Student: The target is a DinB family protein from Thermaceae, with this sequence: MDKAELKRIIAAHDWLWAQWWPALLTLSPQQARQAVGGSFPSLSATTAHMVWAEAAWLERLRGRAPMPAPAHPADLEGLYGLWQQIAAERQDWLEHADPDARITYTYSGGTATNTVAEIVLHFISHAHFHRGQLASQMRLLGLQPPSVHLIGFFRL

The starting minibinder is: QYETVEEAAESAISKLLKVARKHGEEEEFYELLNKYAPYLTLEQWEDLEMIVEEYKEFGMSIEYLKERLEEFFEYVVKEYEENN

Predicted complex (target, then binder):
Amino acid sequence: MDKAELKRIIAAHDWLWAQWWPALLTLSPQQARQAVGGSFPSLSATTAHMVWAEAAWLERLRGRAPMPAPAHPADLEGLYGLWQQIAAERQDWLEHADPDARITYTYSGGTATNTVAEIVLHFISHAHFHRGQLASQMRLLGLQPPSVHLIGFFRL
Amino acid sequence: QYETVEEAAESAISKLLKVARKHGEEEEFYELLNKYAPYLTLEQWEDLEMIVEEYKEFGMSIEYLKERLEEFFEYVVKEYEENN
């Protein structure tokens, strides 16, 4: 994967988020916090996890240890603000990123080394896995989730 | 994917207690598991395992893990009561 391809898949990831944030931000507090199933059993719990996961991977990509996720979940508006900050910092990092660079990082299972390309593919895939869960949770609440596919970005 | 609730439970319990031992909290987590284990379905044991795997991958605090577990178990009990 070259740098142009890396930038393009990150843009696709952010395009999916651009569809999802408006849907999430229109939820009432009750809808956002209502437990309907899954490991993170509400829309707000799942979204919080997704945002924190992106933050953790950005810190690793920048050669830093991730900060522990806060115990207190922000509301969806606060999570959006945090995500915007993370996305802006990711854009600054991306200007100098090398897809083939090897990142050594710690996690609870020990120490690992992966390429920048592998880490980026991982956090994009992880976010998309949880978007499937968000869609299912929205349907359980009688809500219509965004109907967006990655291929739609590549047709633009 | 596990074929039985017992297989799923053993996997999730083992992983959670390993995290608890690392933080010196095995007895607290064992008591938590004993309280809620009778309420979990096979799918919910798999959901619990996912919480533990995400904790391991993303460097969550032990306090964050405890809050996510409390939220999860409250839902498990609610669903059990609605179906029984």

Tutor: All the structures and binding changes we discuss are computed predictions, not experimental observations.

Student: What does Met60Phe, in a binder loop, do?

Tutor: Predicted affinity rises, and this variant becomes the baseline. Methionine rests against the target's Phe40, whereas phenylalanine lies against its Trp52. The binder's Phe72 also picks up a contact with target Ser39. A flat, nonpolar ring probably suits the surface beside the tryptophan better than a flexible chain does.

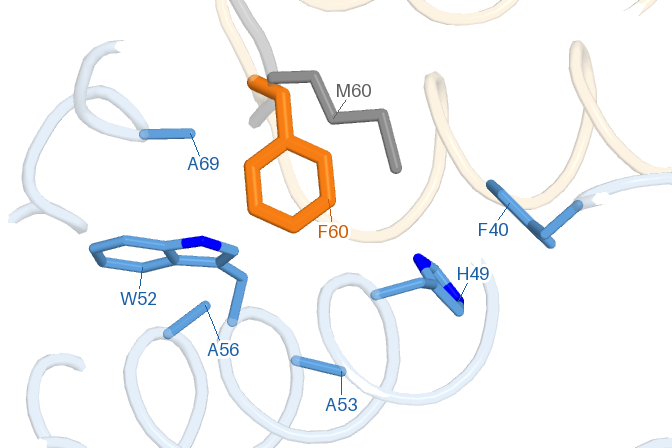
Met60Phe near target Phe40 and Trp52, with the old side chain gray, the new one orange and target residues blue. These views use one predicted model apiece and draw its polar contacts as dashes; some don't hold up in repeat predictions, and the text doesn't count them.

Student: And Gly59Asp, next door in the loop?

Tutor: This variant is expected to be a stronger binder, so the mutation is kept. Glycine only grazes the target's Arg60, while aspartate settles against its Tyr107 and Ser108. A short polar side chain seems to reach surface that glycine leaves unused.

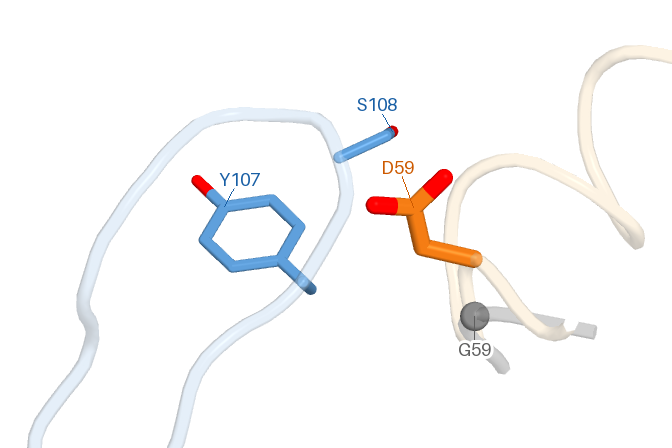
Gly59Asp beside target Tyr107 and Ser108.

Student: What about Asp59Leu at the same position?

Tutor: Predicted binding is much weaker, and Asp59 stays. No reliable bound arrangement emerges for the leucine variant, so there are no new contacts to compare. Perhaps a bulkier, nonpolar side chain fits poorly by target Tyr107 and Ser108, or disfavors a loop shape that glycine and aspartate allow.

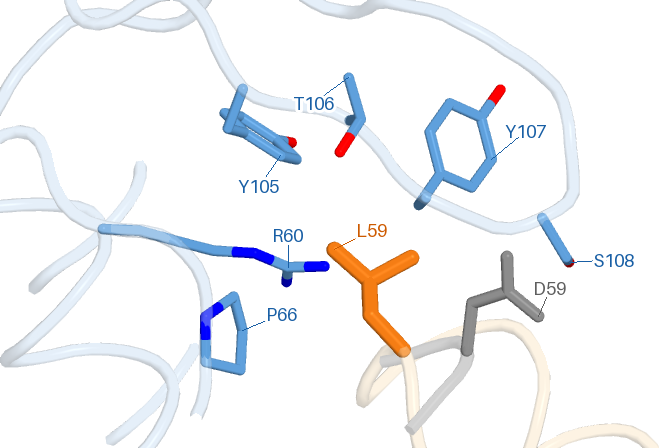
Asp59Leu, laid onto the earlier design's pose, near target Arg60, Tyr107 and Ser108.

Student: How does Lys56Val, in the binder's third helix, fare?

Tutor: Predicted affinity is higher, making this the baseline. Lysine and valine both touch target Ser108 and share a backbone-to-backbone hydrogen bond with it. Valine loses another hydrogen bond to that serine but adds packing against target Tyr107. The gain may come from that packing or from removing a long, positively charged side chain.

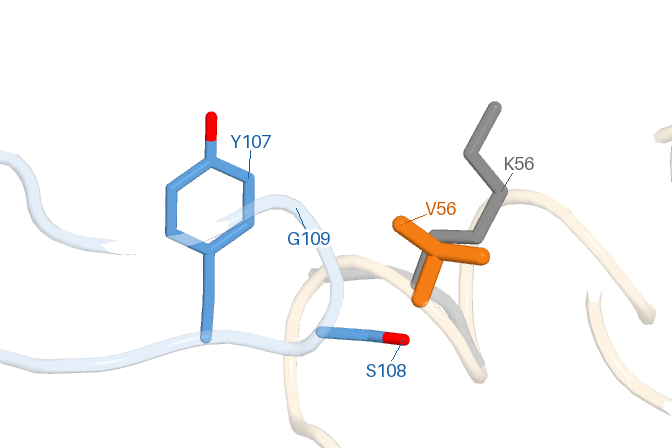
Lys56Val alongside target Tyr107, Ser108 and Gly109.

Student: What happens with Phe72Leu, in the fourth helix?

Tutor: Predicted affinity falls, so the baseline keeps Phe72. Its ring presses against target Ser39, while leucine only skims Gly38, Ser39 and Pro41 in that target loop. Leucine is also hydrophobic but apparently lacks the reach. A new hydrogen bond from binder Asp47 to the same serine does not make up the difference.

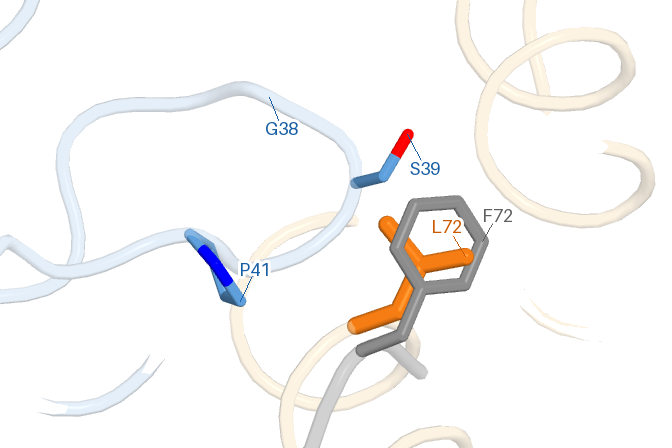
Phe72Leu facing target Gly38, Ser39 and Pro41.

Student: And Tyr75Ile, a turn further along?

Tutor: The variant is expected to be a far weaker binder and is set aside. Tyrosine lies across target Ala35, Val36, Gly37 and Pro41, and hydrogen bonds to the Val36 backbone. Isoleucine retains only the Ala35 and Pro41 contacts. Despite some gains elsewhere, binder Asp47 and Phe72 also stop packing against target Ser39, suggesting that the ring and its hydroxyl help seat the binder along this whole loop.

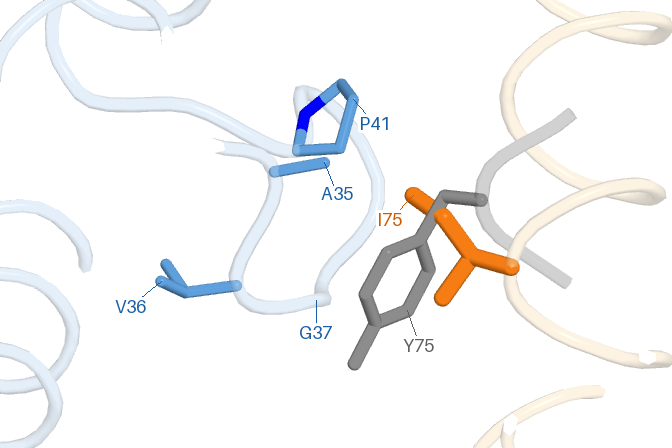
Tyr75Ile with target Ala35, Val36, Gly37 and Pro41.

Student: Back in the third helix, what does Glu54Lys do?

Tutor: Predicted affinity falls sharply, and the baseline is unchanged. Glutamate nestles against target Phe40 and His49 and hydrogen bonds to the target's His49, His126 and His130. The lysine variant cannot be placed on the target with confidence. Its longer, positive side chain cannot accept hydrogen bonds as a carboxylate does, which probably makes it a poor partner for these histidines.

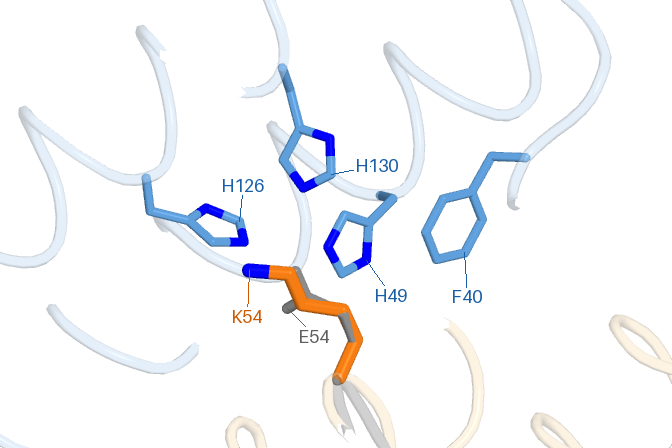
Glu54Lys, superimposed on the earlier design's pose, among target His49, His126 and His130.

Student: What about an uncharged residue there, with Glu54Leu?

Tutor: Predicted binding is again far weaker, so Glu54 remains. This variant also lacks a dependable bound structure. Since leucine is neutral, lysine's positive charge cannot explain both results. The likelier common cause is losing the carboxylate's hydrogen bonds to the target's histidine cluster.

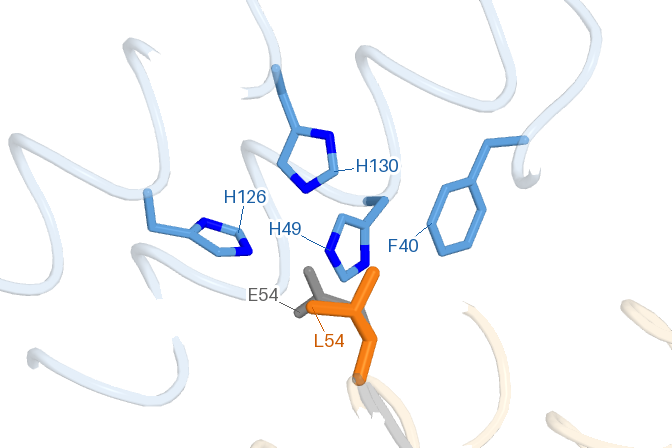
Glu54Leu, laid onto the earlier design's pose, with target Phe40, His49, His126 and His130.

Student: How does Arg68Tyr, in the fourth helix, compare?

Tutor: Its predicted affinity is much lower, and it is not kept. Arginine leans on target Phe40 and hydrogen bonds to the backbone of target Ala71. Tyrosine still meets Phe40, but also touches target Ala45 and bonds to that backbone instead. Binder Phe60 loses target Ala56, and binder Phe72 loses target Ser39, so accommodating the rigid ring may disturb packing elsewhere.

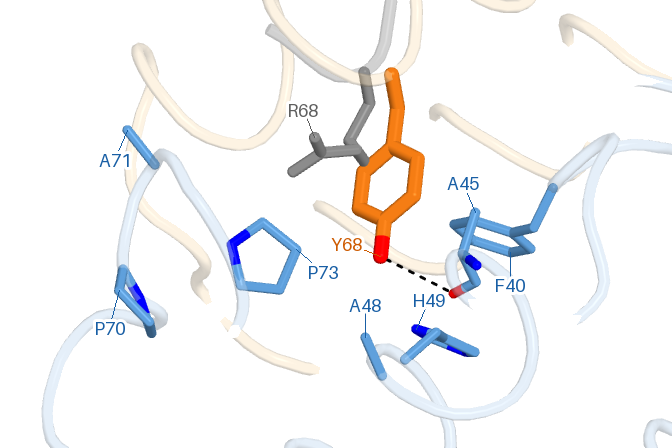
Arg68Tyr near target Phe40, Ala45 and Ala71.

Student: And Arg68Pro?

Tutor: Predicted binding is weaker than the baseline's, though the drop is smaller than with tyrosine. Proline hardly reaches target Phe40, loses the hydrogen bond and may strain the helix. Nearby contacts reshuffle: binder Tyr55 now meets Phe40, possibly compensating in part, while binder Phe60 leaves target Ala56 and Ala69. Arg68 stays.

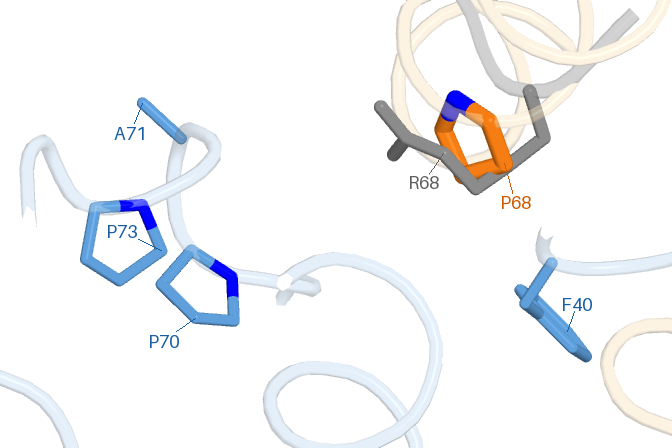
Arg68Pro near target Phe40, Pro70, Ala71 and Pro73.

Student: What does Phe60Tyr do in the binder's loop?

Tutor: Predicted affinity falls steeply, so Phe60 is retained. In the baseline, its ring sits among target Trp52, Ala56 and Ala69. Tyrosine keeps Ala69 but trades the others for contact and a hydrogen bond with target His49. The hydroxyl may draw the ring off its nonpolar patch and toward a histidine that binder Glu54 already engages. An added hydrogen bond need not be a net gain.

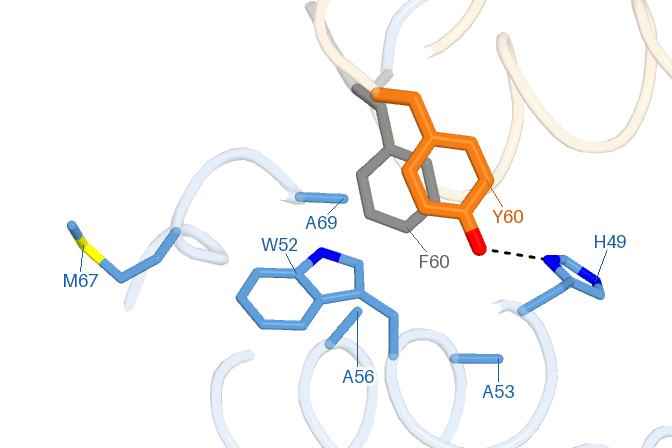
Phe60Tyr among target His49, Trp52, Ala56 and Ala69.

Student: What if Asp47Asn, Val56Glu and Glu67Ala come together?

Tutor: Predicted binding is far stronger, and all three enter the baseline. The contacts do little to explain it. Like aspartate, Asn47 touches target Gly38 and Ser39, with a backbone hydrogen bond to the serine. Glu56 keeps the backbone bond to target Ser108 but loses target Tyr107, and Ala67 meets target Ala71 as glutamate does. Elsewhere, binder Phe60 gains target Pro68, while binder Asp59 loses Tyr107. No single mutation can be given the credit.

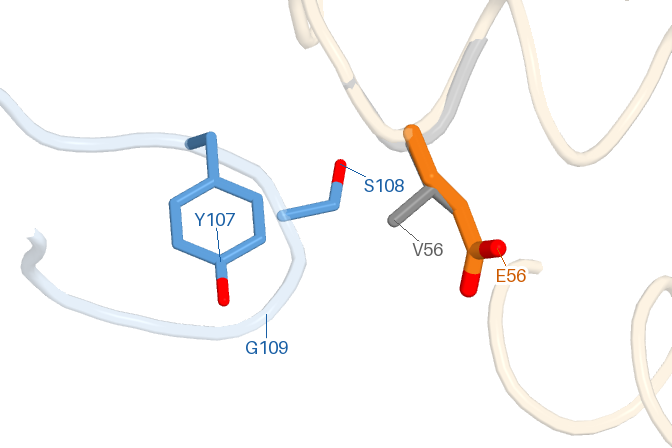
Val56Glu beside target Tyr107, Ser108 and Gly109.

Student: How about Phe58Glu, in the third helix?

Tutor: This is expected to be a much weaker binder, so Phe58 stays. Phenylalanine covers Ala53, Ala56 and Trp57 on a target helix. Glutamate still touches Ala53 and Trp57, even hydrogen bonding to the tryptophan, but loses Ala56. Placing a charge against this largely nonpolar surface probably costs more than the bond returns.

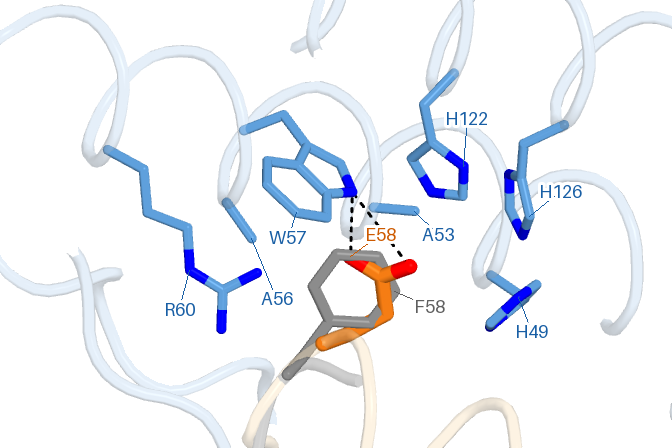
Phe58Glu facing target Ala53, Ala56 and Trp57.

Student: What comes of combining Asn47Ser, Ile51Val and Phe60Ser?

Tutor: Predicted affinity is lower, and none is carried forward. Binder Ser47 and Val51 both maintain contact with target Ser39, although Ser47 gives up target Gly38. Ser60 only brushes target Ala69, where phenylalanine fits against the target's Trp52, Ala56, Pro68 and Ala69. Losing that ring is a plausible cause, but this variant does not separate the three effects.

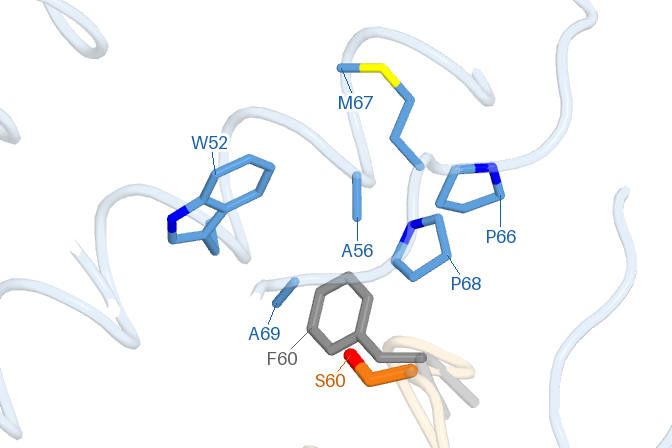
Phe60Ser with target Trp52, Ala56, Pro68 and Ala69.

Student: And Glu63Tyr, in the fourth helix?

Tutor: Predicted affinity is essentially unchanged, and the baseline keeps Glu63. Either side chain makes only glancing contact with target Ala71. Binder Glu57 gains a contact with target Trp57, to no evident benefit. Position 63 seems too peripheral for an aromatic ring to add much.

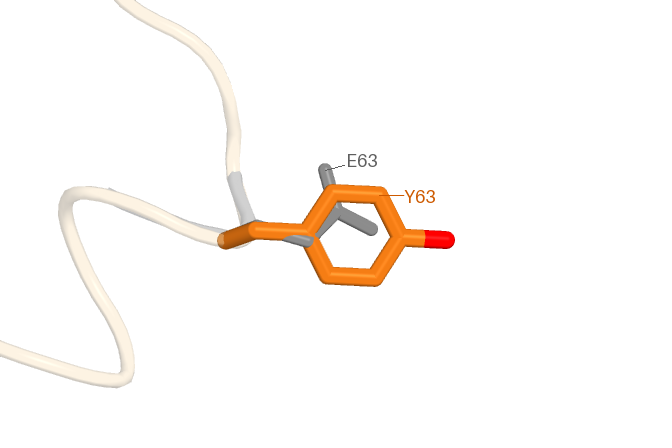
Glu63Tyr, with no target residue close enough to be drawn.

Student: What does Phe72Thr do?

Tutor: Predicted binding is much weaker, so Phe72 stays. Threonine scarcely reaches target Ser39, on which the ring rests. Binder Glu57 and Phe58 gain contacts, but binder Phe60 loses target Ala56 and Pro68. Together with the milder loss for leucine, this suggests that position 72 needs nonpolar bulk, and that a small polar residue supplies too little.

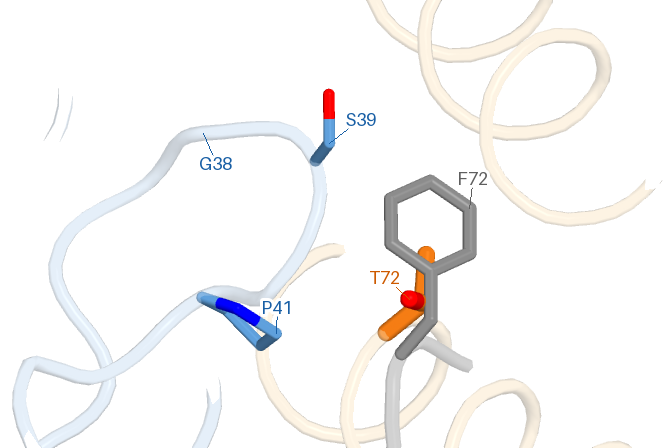
Phe72Thr next to target Gly38, Ser39 and Pro41.

Student: Which design comes out best overall?

Tutor: The one carrying Asp47Asn, Lys56Glu, Gly59Asp, Met60Phe and Glu67Ala relative to the start. Its predicted affinity is far higher than the starting design's, and its interface is modelled with confidence. Its sequence is: QYETVEEAAESAISKLLKVARKHGEEEEFYELLNKYAPYLTLEQWENLEMIVEEYEEFDFSIEYLKARLEEFFEYVVKEYEENN

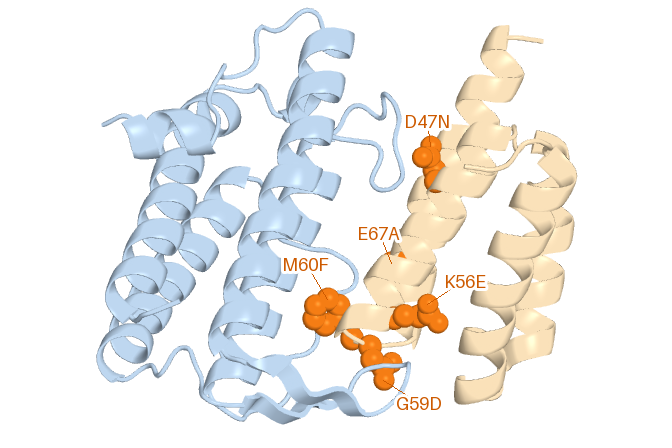
The whole final complex, with the target pale blue, the binder pale orange and side chains that differ from the start as orange spheres.

Student: So what does this target want from a binder?

Tutor: The predictions favor a carboxylate flanked by aromatic packing. Binder Glu54 engages the target's His49, His126 and His130, while binder Phe58 and Phe60 cover the nonpolar surface around target Trp52, Ala56 and Trp57. Along the target loop from Ala35 to Pro41, they favor phenylalanine at binder position 72, tyrosine at 75 and arginine at 68, the last two combining packing with hydrogen bonds to the target's backbone.

Near target Ser108, short, polar aspartate is preferred at binder position 59, and the backbone bond from position 56 persists with varied side chains. The binder's Asn47, Glu56 and Ala67 are supported only as a group.

The predictions argue against replacing the carboxylate at 54, shrinking the rings at 72 or 75, or putting glutamate at 58, leucine at 59, tyrosine at 60, or tyrosine or proline at 68. At 58, 60 and 68, a new hydrogen bond comes with lost packing and much weaker predicted binding, so preserving the existing fit appears to matter more.